Scientist: The target is the type II toxin-antitoxin system HicB family antitoxin from Negativicoccus succinicivorans: MNKRYPAIFTKEGSGKYAVSFPDLDGCYTCGNSPNEAMENAAEASGLFLVSALEDGETVPEPSKLEDITCDENEIVAYVVADINDTQDLRNKT

The starting antibody Fv, numbered sequentially along each chain, is: VH: EVQLVQSGAEVKKPGDSLKISCKGSGYRFTNASIGWVRQKPGKGLEWMGIIAIFNSFTRYSPSSLGQVSISVDKSISTAYLQWSSLKASDTAMYYCARAPNRLRKDYPRQAFDYWGQGTLVTVSS VL: QSVLTQPPSVSAAPGQKVTISCSGSNSNIGRNYVSWYQQLPETAPKLLIYEDNKRPSGIPDRFSGSKSGTSATLGITGLQTGDEADYYCGTWDKNLFIFVFGTGTKVTVL

Here is the predicted structure of the unmutated complex.
């Protein structure tokens, strides 16, 4: 199952990016570049959803990008949660 | 029933190292984050940082960054707060608190719903 | 530094109503859910209100929360001596990616 969720990429003063998911409370990550942050966001959201599904929770419907307000230091983009690759990454941490 | 049980009170000297613990039970530990909250004598609550257990992502307050370390041992459902060198100003009550990852509507979002009993840390010469 | 400002104290007689304000900004209260915490003397904090205005199980309905813009309010009706405590608001700050507690309000029952 591959769902895509909007993520907010916030550029910090250090030049790094913090990532949050409006629909996935508690799912956070970061990256040193937009590409790294996107890769980490796909991994984090996948891990988050696998953990929730293991508890018998249902995944939320993704918000629409146009409904998400962002500031000048923020970028909003869809992130594809990768459930299959996520199981492997959980085992490596 | 959800419980967070913290390690016991500590009396230390400046320069000592310390690692205090917070053990969660009554829920799947990886489905929540653990935050650490400091309360200095006579003062209010100060959020120090949080660890998202599922991916071990850690975020610190500006005042805690570089001063403490937050970690987890998932195999025993235990989060830690650690100092390499204590200062007298670290004298405080330290609470751990659970922030559930929330995909169900009956779980509180963006809140700390269960708290440990606190660990009093006293640092004096 | 993000600060959620609360009055230092409020007081009222038993049976009366008190309100506690929590003033923040667009990056915190304006974009995120507010929660409220009660800390009775010598105890750990306890969640009182979440998602601006919802009560956990076991919290009586004389405790209420509301939010308007960048300010939140905790209301306590039917004030009882057991309500003497410190009360804290809290919320995430979206720009700093940290959680922030309010400065705290001591409620005194006269």
């Amino acid at each position: 199952m591959n769902k895509r969720y909007p993520a907010i990429f916030t550029k910090e003063g250090s030049g790094k990016y913090a990532v949050s998911f409006p629909d996935l409370d508690g799912c956070y990550t970061c990256g040193n570049s937009p590409n790294e942050a996107m890769e980490n966001a796909a991994e984090a959201s996948g891990l988050f959803l696998v953990s929730a599904l293991e508890d018998g929770e249902t995944v939320p419907e993704p918000s629409k990008l146009e409904d998400i307000t962002c500031d000048e230091n923020e970028i909003v983009a869809y992130v594809v949660a990768d459930i299959n690759d996520t199981q492997d990454l959980r085992n490596k941490t | 029933e959800v419980q967070l049980v913290q390690s016991g009170a500590e009396v230390k000297k400046p320069g000592d190292s310390l690692k205090i613990s917070c053990k969660g039970s009554g829920y799947r530990f990886t489905n929540a984050s653990i935050g650490w909250v400091r309360q200095k004598p006579g003062k209010g609550l100060e959020w120090m940082g949080i660890i998202a257990i599922f991916n071990s992502f850690t975020r610190y307050s500006p005042s805690s960054l570089g001063q403490v370390s937050i970690s987890v041992d998932k195999s025993i459902s235990t989060a830690y707060l650690q100092w390499s060198s204590l200062k007298a100003s670290d004298t405080a009550m330290y609470y751990c608190a659970r922030a559930p990852n929330r995909l169900r509507k009956d779980y509180p979002r963006q809140a700390f719903d269960y708290w440990g009993q606190g660990t009093l840390v006293t640092v004096s010469s | 530094q993000s600060v959620l400002t609360q009055p230092p104290s409020v007081s009222a007689a038993p049976g009366q109503k008190v309100t506690i304000s929590c003033s923040g900004s667009n990056s915190n209260i304006g974009r995120n859910y507010v929660s409220w915490y009660q800390q009775l003397p010598e105890t750990a904090p306890k969640l009182l209100i979440y998602e601006d205005n919802k009560r956990p199980s076991g919290i009586p309905d004389r405790f209420s929360g509301s939010k308007s813009g960048t300010s939140a309010t905790l209301g306590i009706t039917g004030l009882q001596t057991g309500d003497e405590a410190d009360y804290y608001c809290g919320t995430w700050d979206k720009n700093l990616f940290i959680f922030v507690f309010g400065t705290g309000t001591k409620v005194t029952v006269l």

Colleague: All structures and binding changes here come from a model's predictions for each variant, not from measurements.

Scientist: What does the first trial, heavy R104W in CDR-H3, do?

Colleague: It is predicted to weaken binding sharply. The arginine rests against target E57, whereas the tryptophan variant cannot be placed reliably on the target. A bulky, neutral ring may be a poor substitute for a flexible positive chain beside that glutamate. The starting design remains the incumbent.

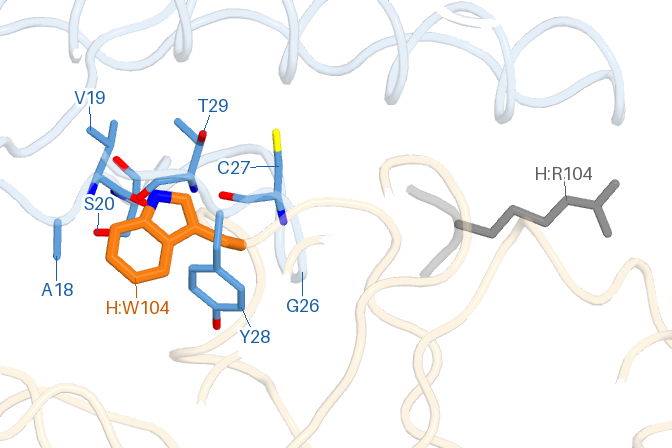
Heavy R104W is laid onto the earlier design's pose with target S20, G26 and Y28 drawn, the old side chain gray, the new one orange and target residues blue. Only one of the repeated predictions is pictured each time, with dashes for its possible hydrogen bonds; the discussion ignores those that don't recur across predictions.

Scientist: And light N95R, in CDR-L3?

Colleague: That is predicted to strengthen binding, so it becomes the incumbent. Local contacts don't explain why, since both side chains only graze target T10, D71 and N73. Elsewhere, heavy R102 gains a salt bridge to target D55 and the heavy L103 backbone gains a hydrogen bond to E57, while light K94 loses its bond to S20. The benefit may be indirect.

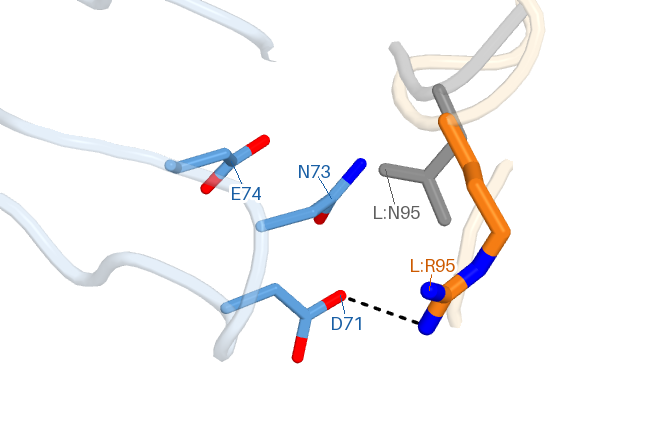
Light N95R is shown with target D71, N73 and E74.

Scientist: What about heavy N101F together with heavy R102K?

Colleague: Predicted binding weakens, and neither is kept. The phenylalanine retains contact with target G26 and adds F48. The lysine, however, gives up the arginine's salt bridges to D55 and E57 and its packing on A52, lying against D25 instead. Arginine's broad charged tip suits two neighboring acids, so losing it is a plausible cause, though the edits aren't separated.

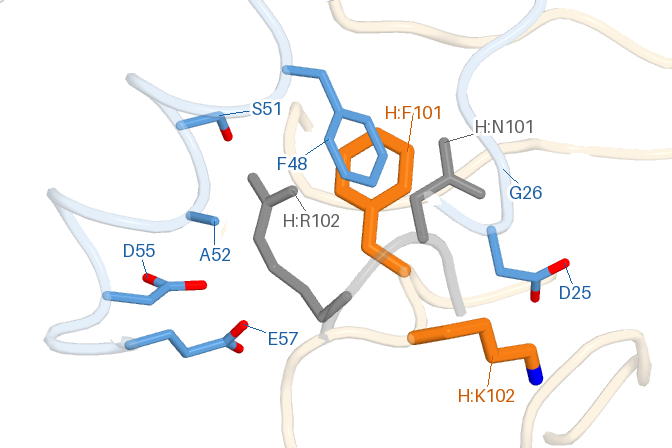
Heavy N101F and R102K are shown with target D25, G26, F48, D55 and E57.

Scientist: Suppose heavy N101Q is paired with light K94N.

Colleague: Predicted binding is about the same, so the incumbent stays. The longer amide at heavy 101 adds a hydrogen bond to the backbone of target G26, while light 94 remains on the fringe, skimming T10 and E74. Light W92 gains packing on target Y28, but heavy Q110 loses a hydrogen bond to D25. These changes may cancel.

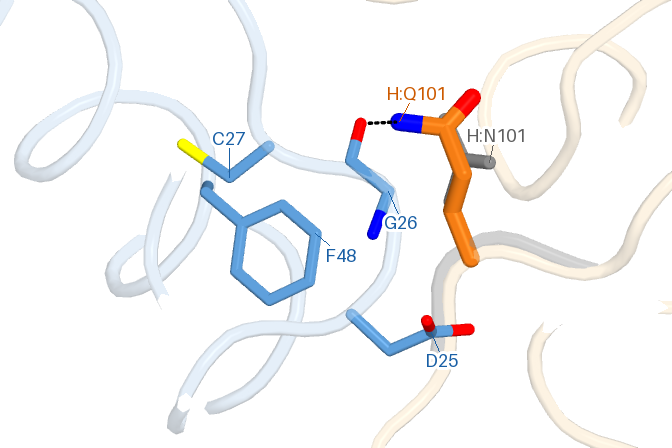
Heavy N101Q is shown with target D25, G26, C27 and F48.

Scientist: How does light K94V fare?

Colleague: It is predicted to weaken binding and is dropped. The lysine brushes target I8, T10, S20 and E74, and valine brushes only T10 and E74. Such faint contacts explain little, but a short, nonpolar side chain may be ill suited to these mostly polar strand residues.

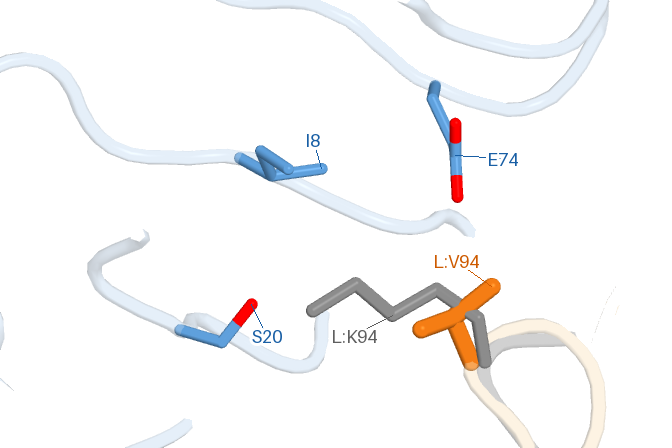
Light K94V is shown with target I8, S20 and E74.

Scientist: What happens with heavy R104K?

Colleague: The model predicts essentially unchanged binding, and the arginine stays. Lysine lies against target E57 just as arginine does. Taken with the tryptophan result, this suggests that either long, flexible, positive side chain will serve.

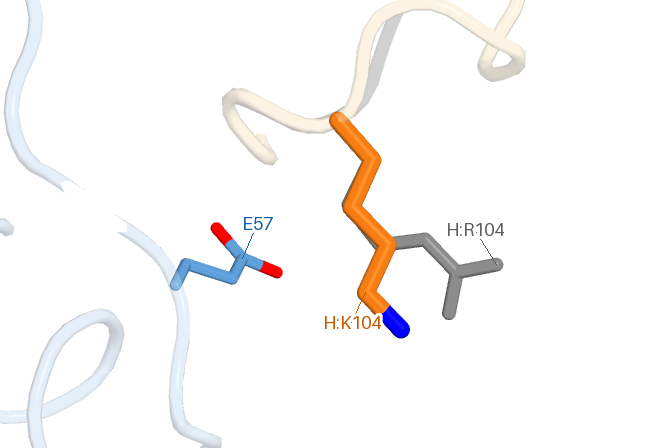
Heavy R104K is shown with target E57.

Scientist: And light K94Q?

Colleague: Binding is predicted to strengthen, and the edit joins light N95R in the incumbent. Where lysine makes only glancing contacts, glutamine forms a hydrogen bond to target S20. Light W92 also gains packing on target Y28. Glutamine seems to combine the right reach with a polar tip, since neither the shorter asparagine nor valine makes that bond.

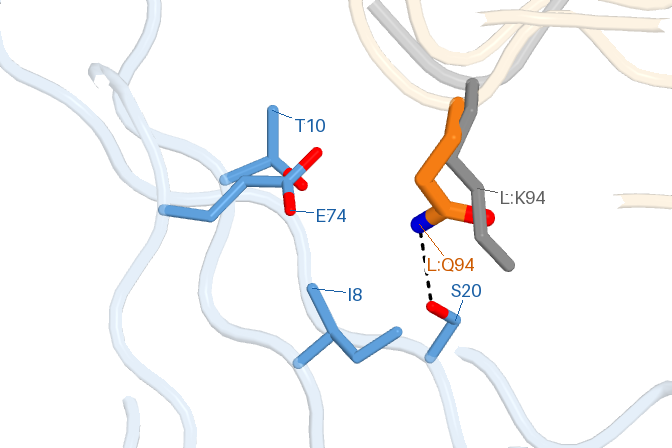
Light K94Q is shown with target I8, T10, S20 and E74.

Scientist: What comes of light R31K, in CDR-L1, with light R95P?

Colleague: The pair is predicted to weaken binding greatly and is discarded. Light R31 packs against target T69, hydrogen-bonds to its backbone and forms a salt bridge with E74. Lysine keeps the charge but hardly reaches either. The proline packs against E74, while light W92 loses target Y28 and light F97 loses A18. Both the lost arginine bonds and a proline-constrained CDR-L3 could contribute.

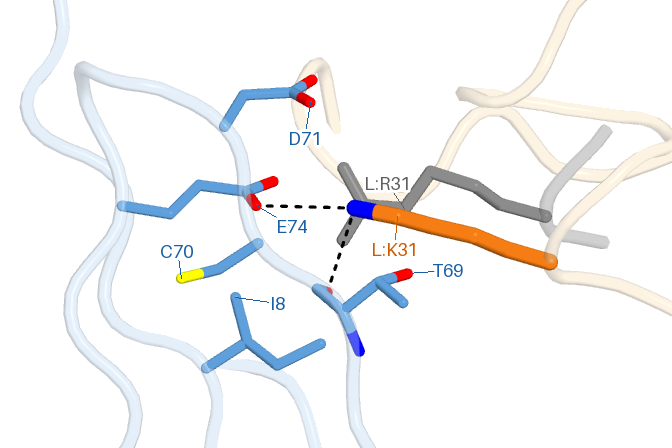
Light R31K is shown with target T69, D71 and E74.

Scientist: And light R31L on its own?

Colleague: Here too the predicted weakening is large, so the arginine stays. Leucine still packs against target T69 but can form neither the backbone hydrogen bond nor the E74 salt bridge. New contacts from light Q94 to target E74 and light R95 to D71 don't compensate. This single edit suggests that the arginine's polar head matters more than its packing.

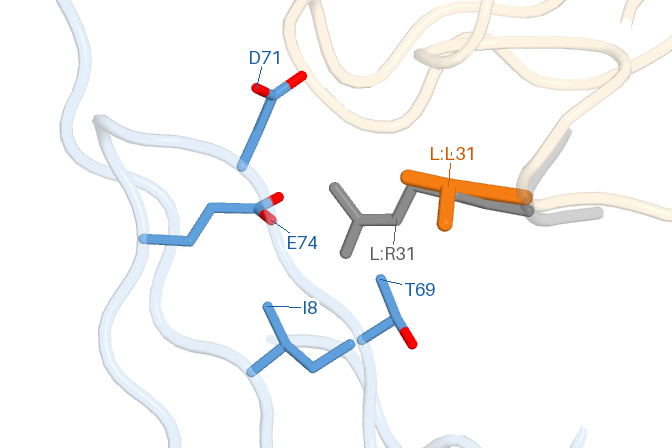
Light R31L is shown with target T69, D71 and E74.

Scientist: What about heavy R109K, in CDR-H3, plus light W92F, in CDR-L3?

Colleague: Together they are predicted to strengthen binding, and both enter the incumbent. The lysine keeps the arginine's contact with target D25, while the smaller ring draws back from Y28. Elsewhere, heavy L103 gains packing on target A52, the heavy R104 backbone bonds to E57 and light Q94 reaches I8, though heavy R102 loses S51. Trimming the side chains may let the loops settle better, but neither edit can be credited alone.

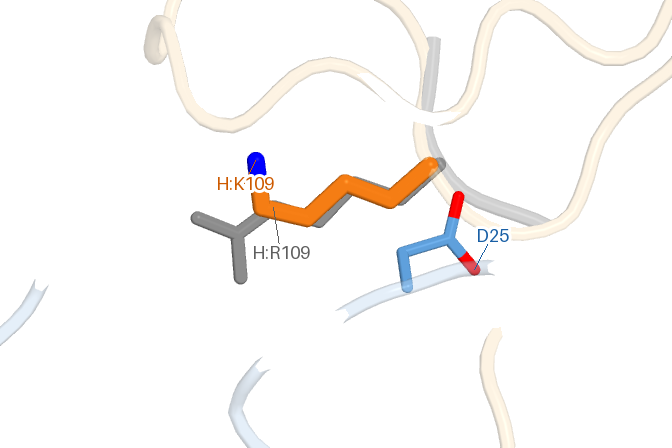
Heavy R109K is shown with target D25.

Scientist: What does light F97R do in that same light loop?

Colleague: It brings a steep predicted loss of binding and is not kept. The phenylalanine lies across target A18, V19, S20 and Y28. Arginine contacts T10 and A18 and hydrogen-bonds to S20, but abandons V19 and Y28, and light Q94 loses I8 and T10. This strand surface appears to prefer a flat hydrophobic ring.

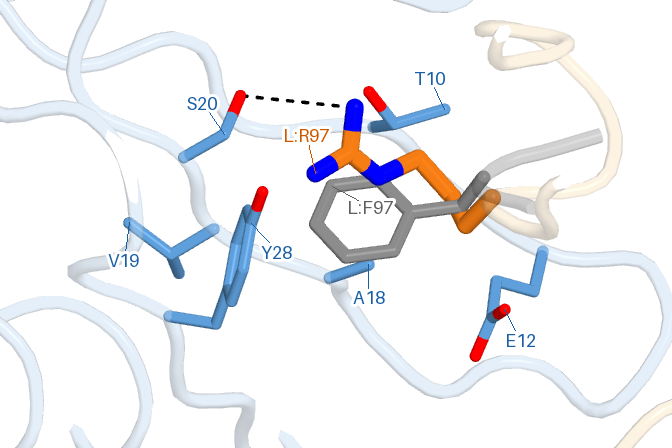
Light F97R is shown with target T10, A18, V19, S20 and Y28.

Scientist: How about heavy F57W, in CDR-H2?

Colleague: Predicted binding hardly moves, so the incumbent stands. Tryptophan keeps the packing on target Y28 and T29 but loses C30, and light Q94 again loses I8 and T10. The site seems to tolerate a larger aromatic without rewarding it.

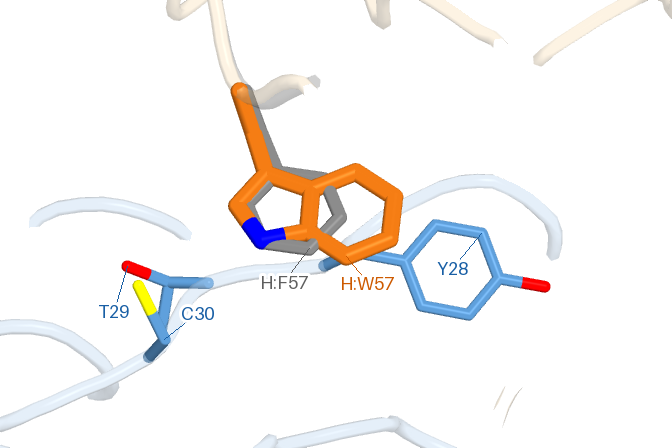
Heavy F57W is shown with target Y28, T29 and C30.

Scientist: And light F97N?

Colleague: Much weaker binding is predicted, and the phenylalanine stays. Asparagine hydrogen-bonds to target T10 and retains A18, but leaves V19, S20 and Y28. Heavy F54, N55 and L103 also lose contacts with target A44, Y28 and L24, respectively. As with arginine, a new hydrogen bond apparently cannot replace the ring's broad packing.

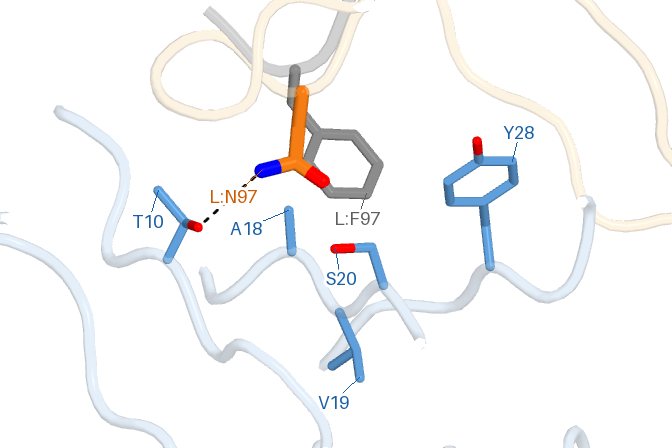
Light F97N is shown with target T10, A18, V19, S20 and Y28.

Scientist: What follows from heavy R59L, in CDR-H2?

Colleague: The edit is predicted to weaken binding and is set aside. It trades a salt bridge with target E12 for packing on Y28. Heavy N101 gains hydrogen bonds to target D25, while heavy L103 loses L24. The charge pair seems worth more than extra hydrophobic contact.

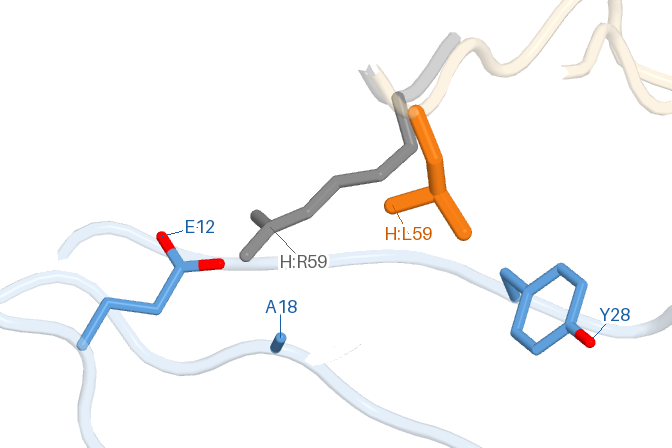
Heavy R59L is shown with target E12, A18 and Y28.

Scientist: And heavy R28N, in CDR-H1?

Colleague: It leaves predicted binding about level, and the incumbent holds. The arginine's packing and salt bridge with target D55 dwindle to a faint touch, while heavy N101 swaps packing on F48 for a hydrogen bond to D25. This salt bridge may be dispensable because heavy N31 and R102 also engage D55.

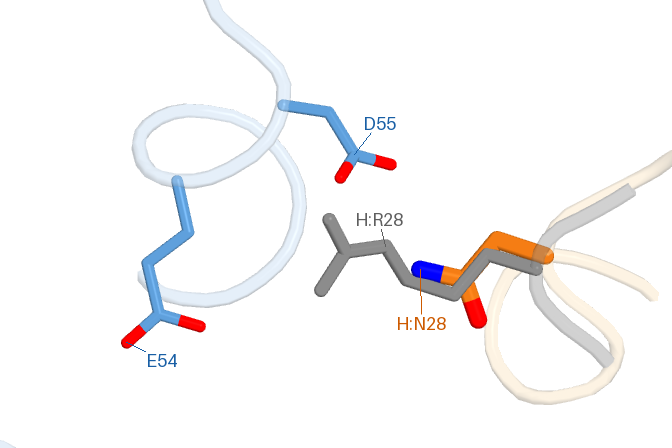
Heavy R28N is shown with target E54 and D55.

Scientist: What about heavy R59N with heavy L103W?

Colleague: They are predicted to weaken binding severely, and neither is adopted. The asparagine loses the salt bridge to target E12 and finds no lasting partner. Tryptophan packs against the same L24, F48, A52 and P60 as leucine, but the backbone bonds from heavy 103 and 104 to E57 disappear. Heavy N31 also loses its bond to target S51, and heavy K109 loses D25. The big ring may displace the loop, though its share of the loss is unclear.

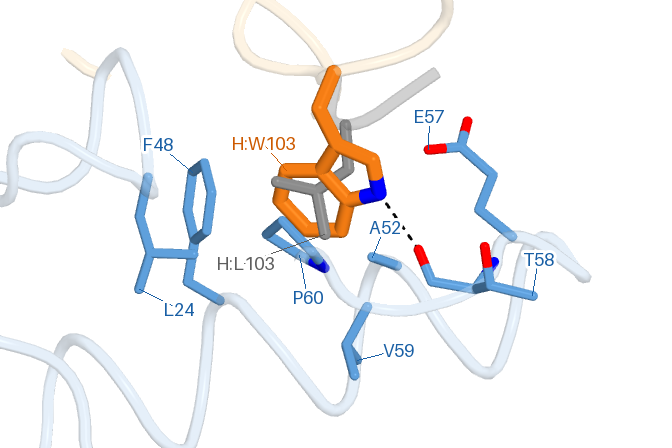
Heavy L103W is shown with target L24, F48, A52, E57 and P60.

Scientist: And light F92I?

Colleague: Predicted binding drops, so the phenylalanine stays. Both side chains only skim target Y28, which leaves the result unexplained locally. Farther off, heavy N31, N101 and Q110 lose contacts with target S51, F48 and D25, respectively, while heavy R102 gains a bond to S51. An aromatic here may help hold the loops in position.

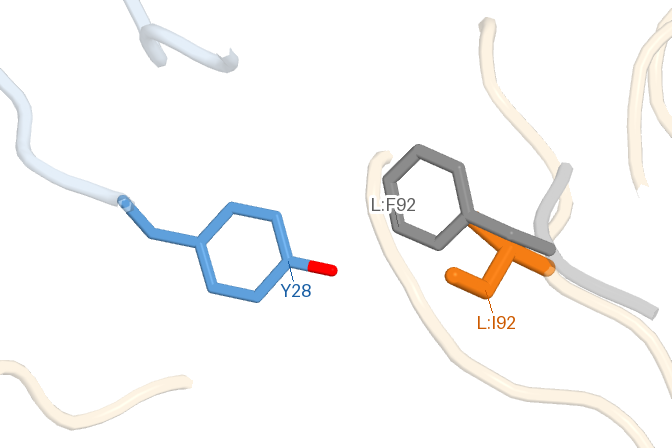
Light F92I is shown with target Y28.

Scientist: Which design comes out best overall?

Colleague: The incumbent, with light W92F, K94Q and N95R and heavy R109K. It has a confidently modelled interface and is predicted to bind far more strongly than the start: VH: EVQLVQSGAEVKKPGDSLKISCKGSGYRFTNASIGWVRQKPGKGLEWMGIIAIFNSFTRYSPSSLGQVSISVDKSISTAYLQWSSLKASDTAMYYCARAPNRLRKDYPKQAFDYWGQGTLVTVSS VL: QSVLTQPPSVSAAPGQKVTISCSGSNSNIGRNYVSWYQQLPETAPKLLIYEDNKRPSGIPDRFSGSKSGTSATLGITGLQTGDEADYYCGTFDQRLFIFVFGTGTKVTVL

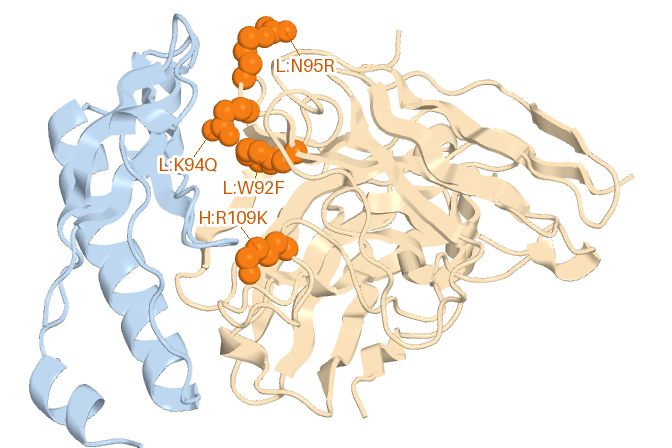
The final complex shows the target in pale blue, the binder in pale orange and the side chains that differ from the start as orange spheres.

Scientist: So what does this target want from a binder?

Colleague: The predictions favor hydrophobic packing flanked by well-placed arginines. Light 97 suits an aromatic ring over target A18, V19, S20 and Y28, and heavy 57 accepts either phenylalanine or tryptophan along Y28 and T29. Heavy F54, never varied, and heavy L103 cover the hydrophobic patch around target F48.

Arginine is favored at light 31 for target T69 and E74, at heavy 59 for E12 and, less certainly, at heavy 102 for D55 and E57. Heavy 104 takes arginine or lysine, and heavy 28 can spare its charge. Glutamine at light 94 suits target T10 and S20. Light R95 and the pairing of light F92 with heavy K109 are favored too, perhaps indirectly.

The predictions argue against polar replacements at light 97, aliphatic ones at light 31, 92 and 94 or heavy 59, and tryptophan at heavy 104. Tryptophan at heavy 103 and proline at light 95 are suspect, though each appears only alongside another edit.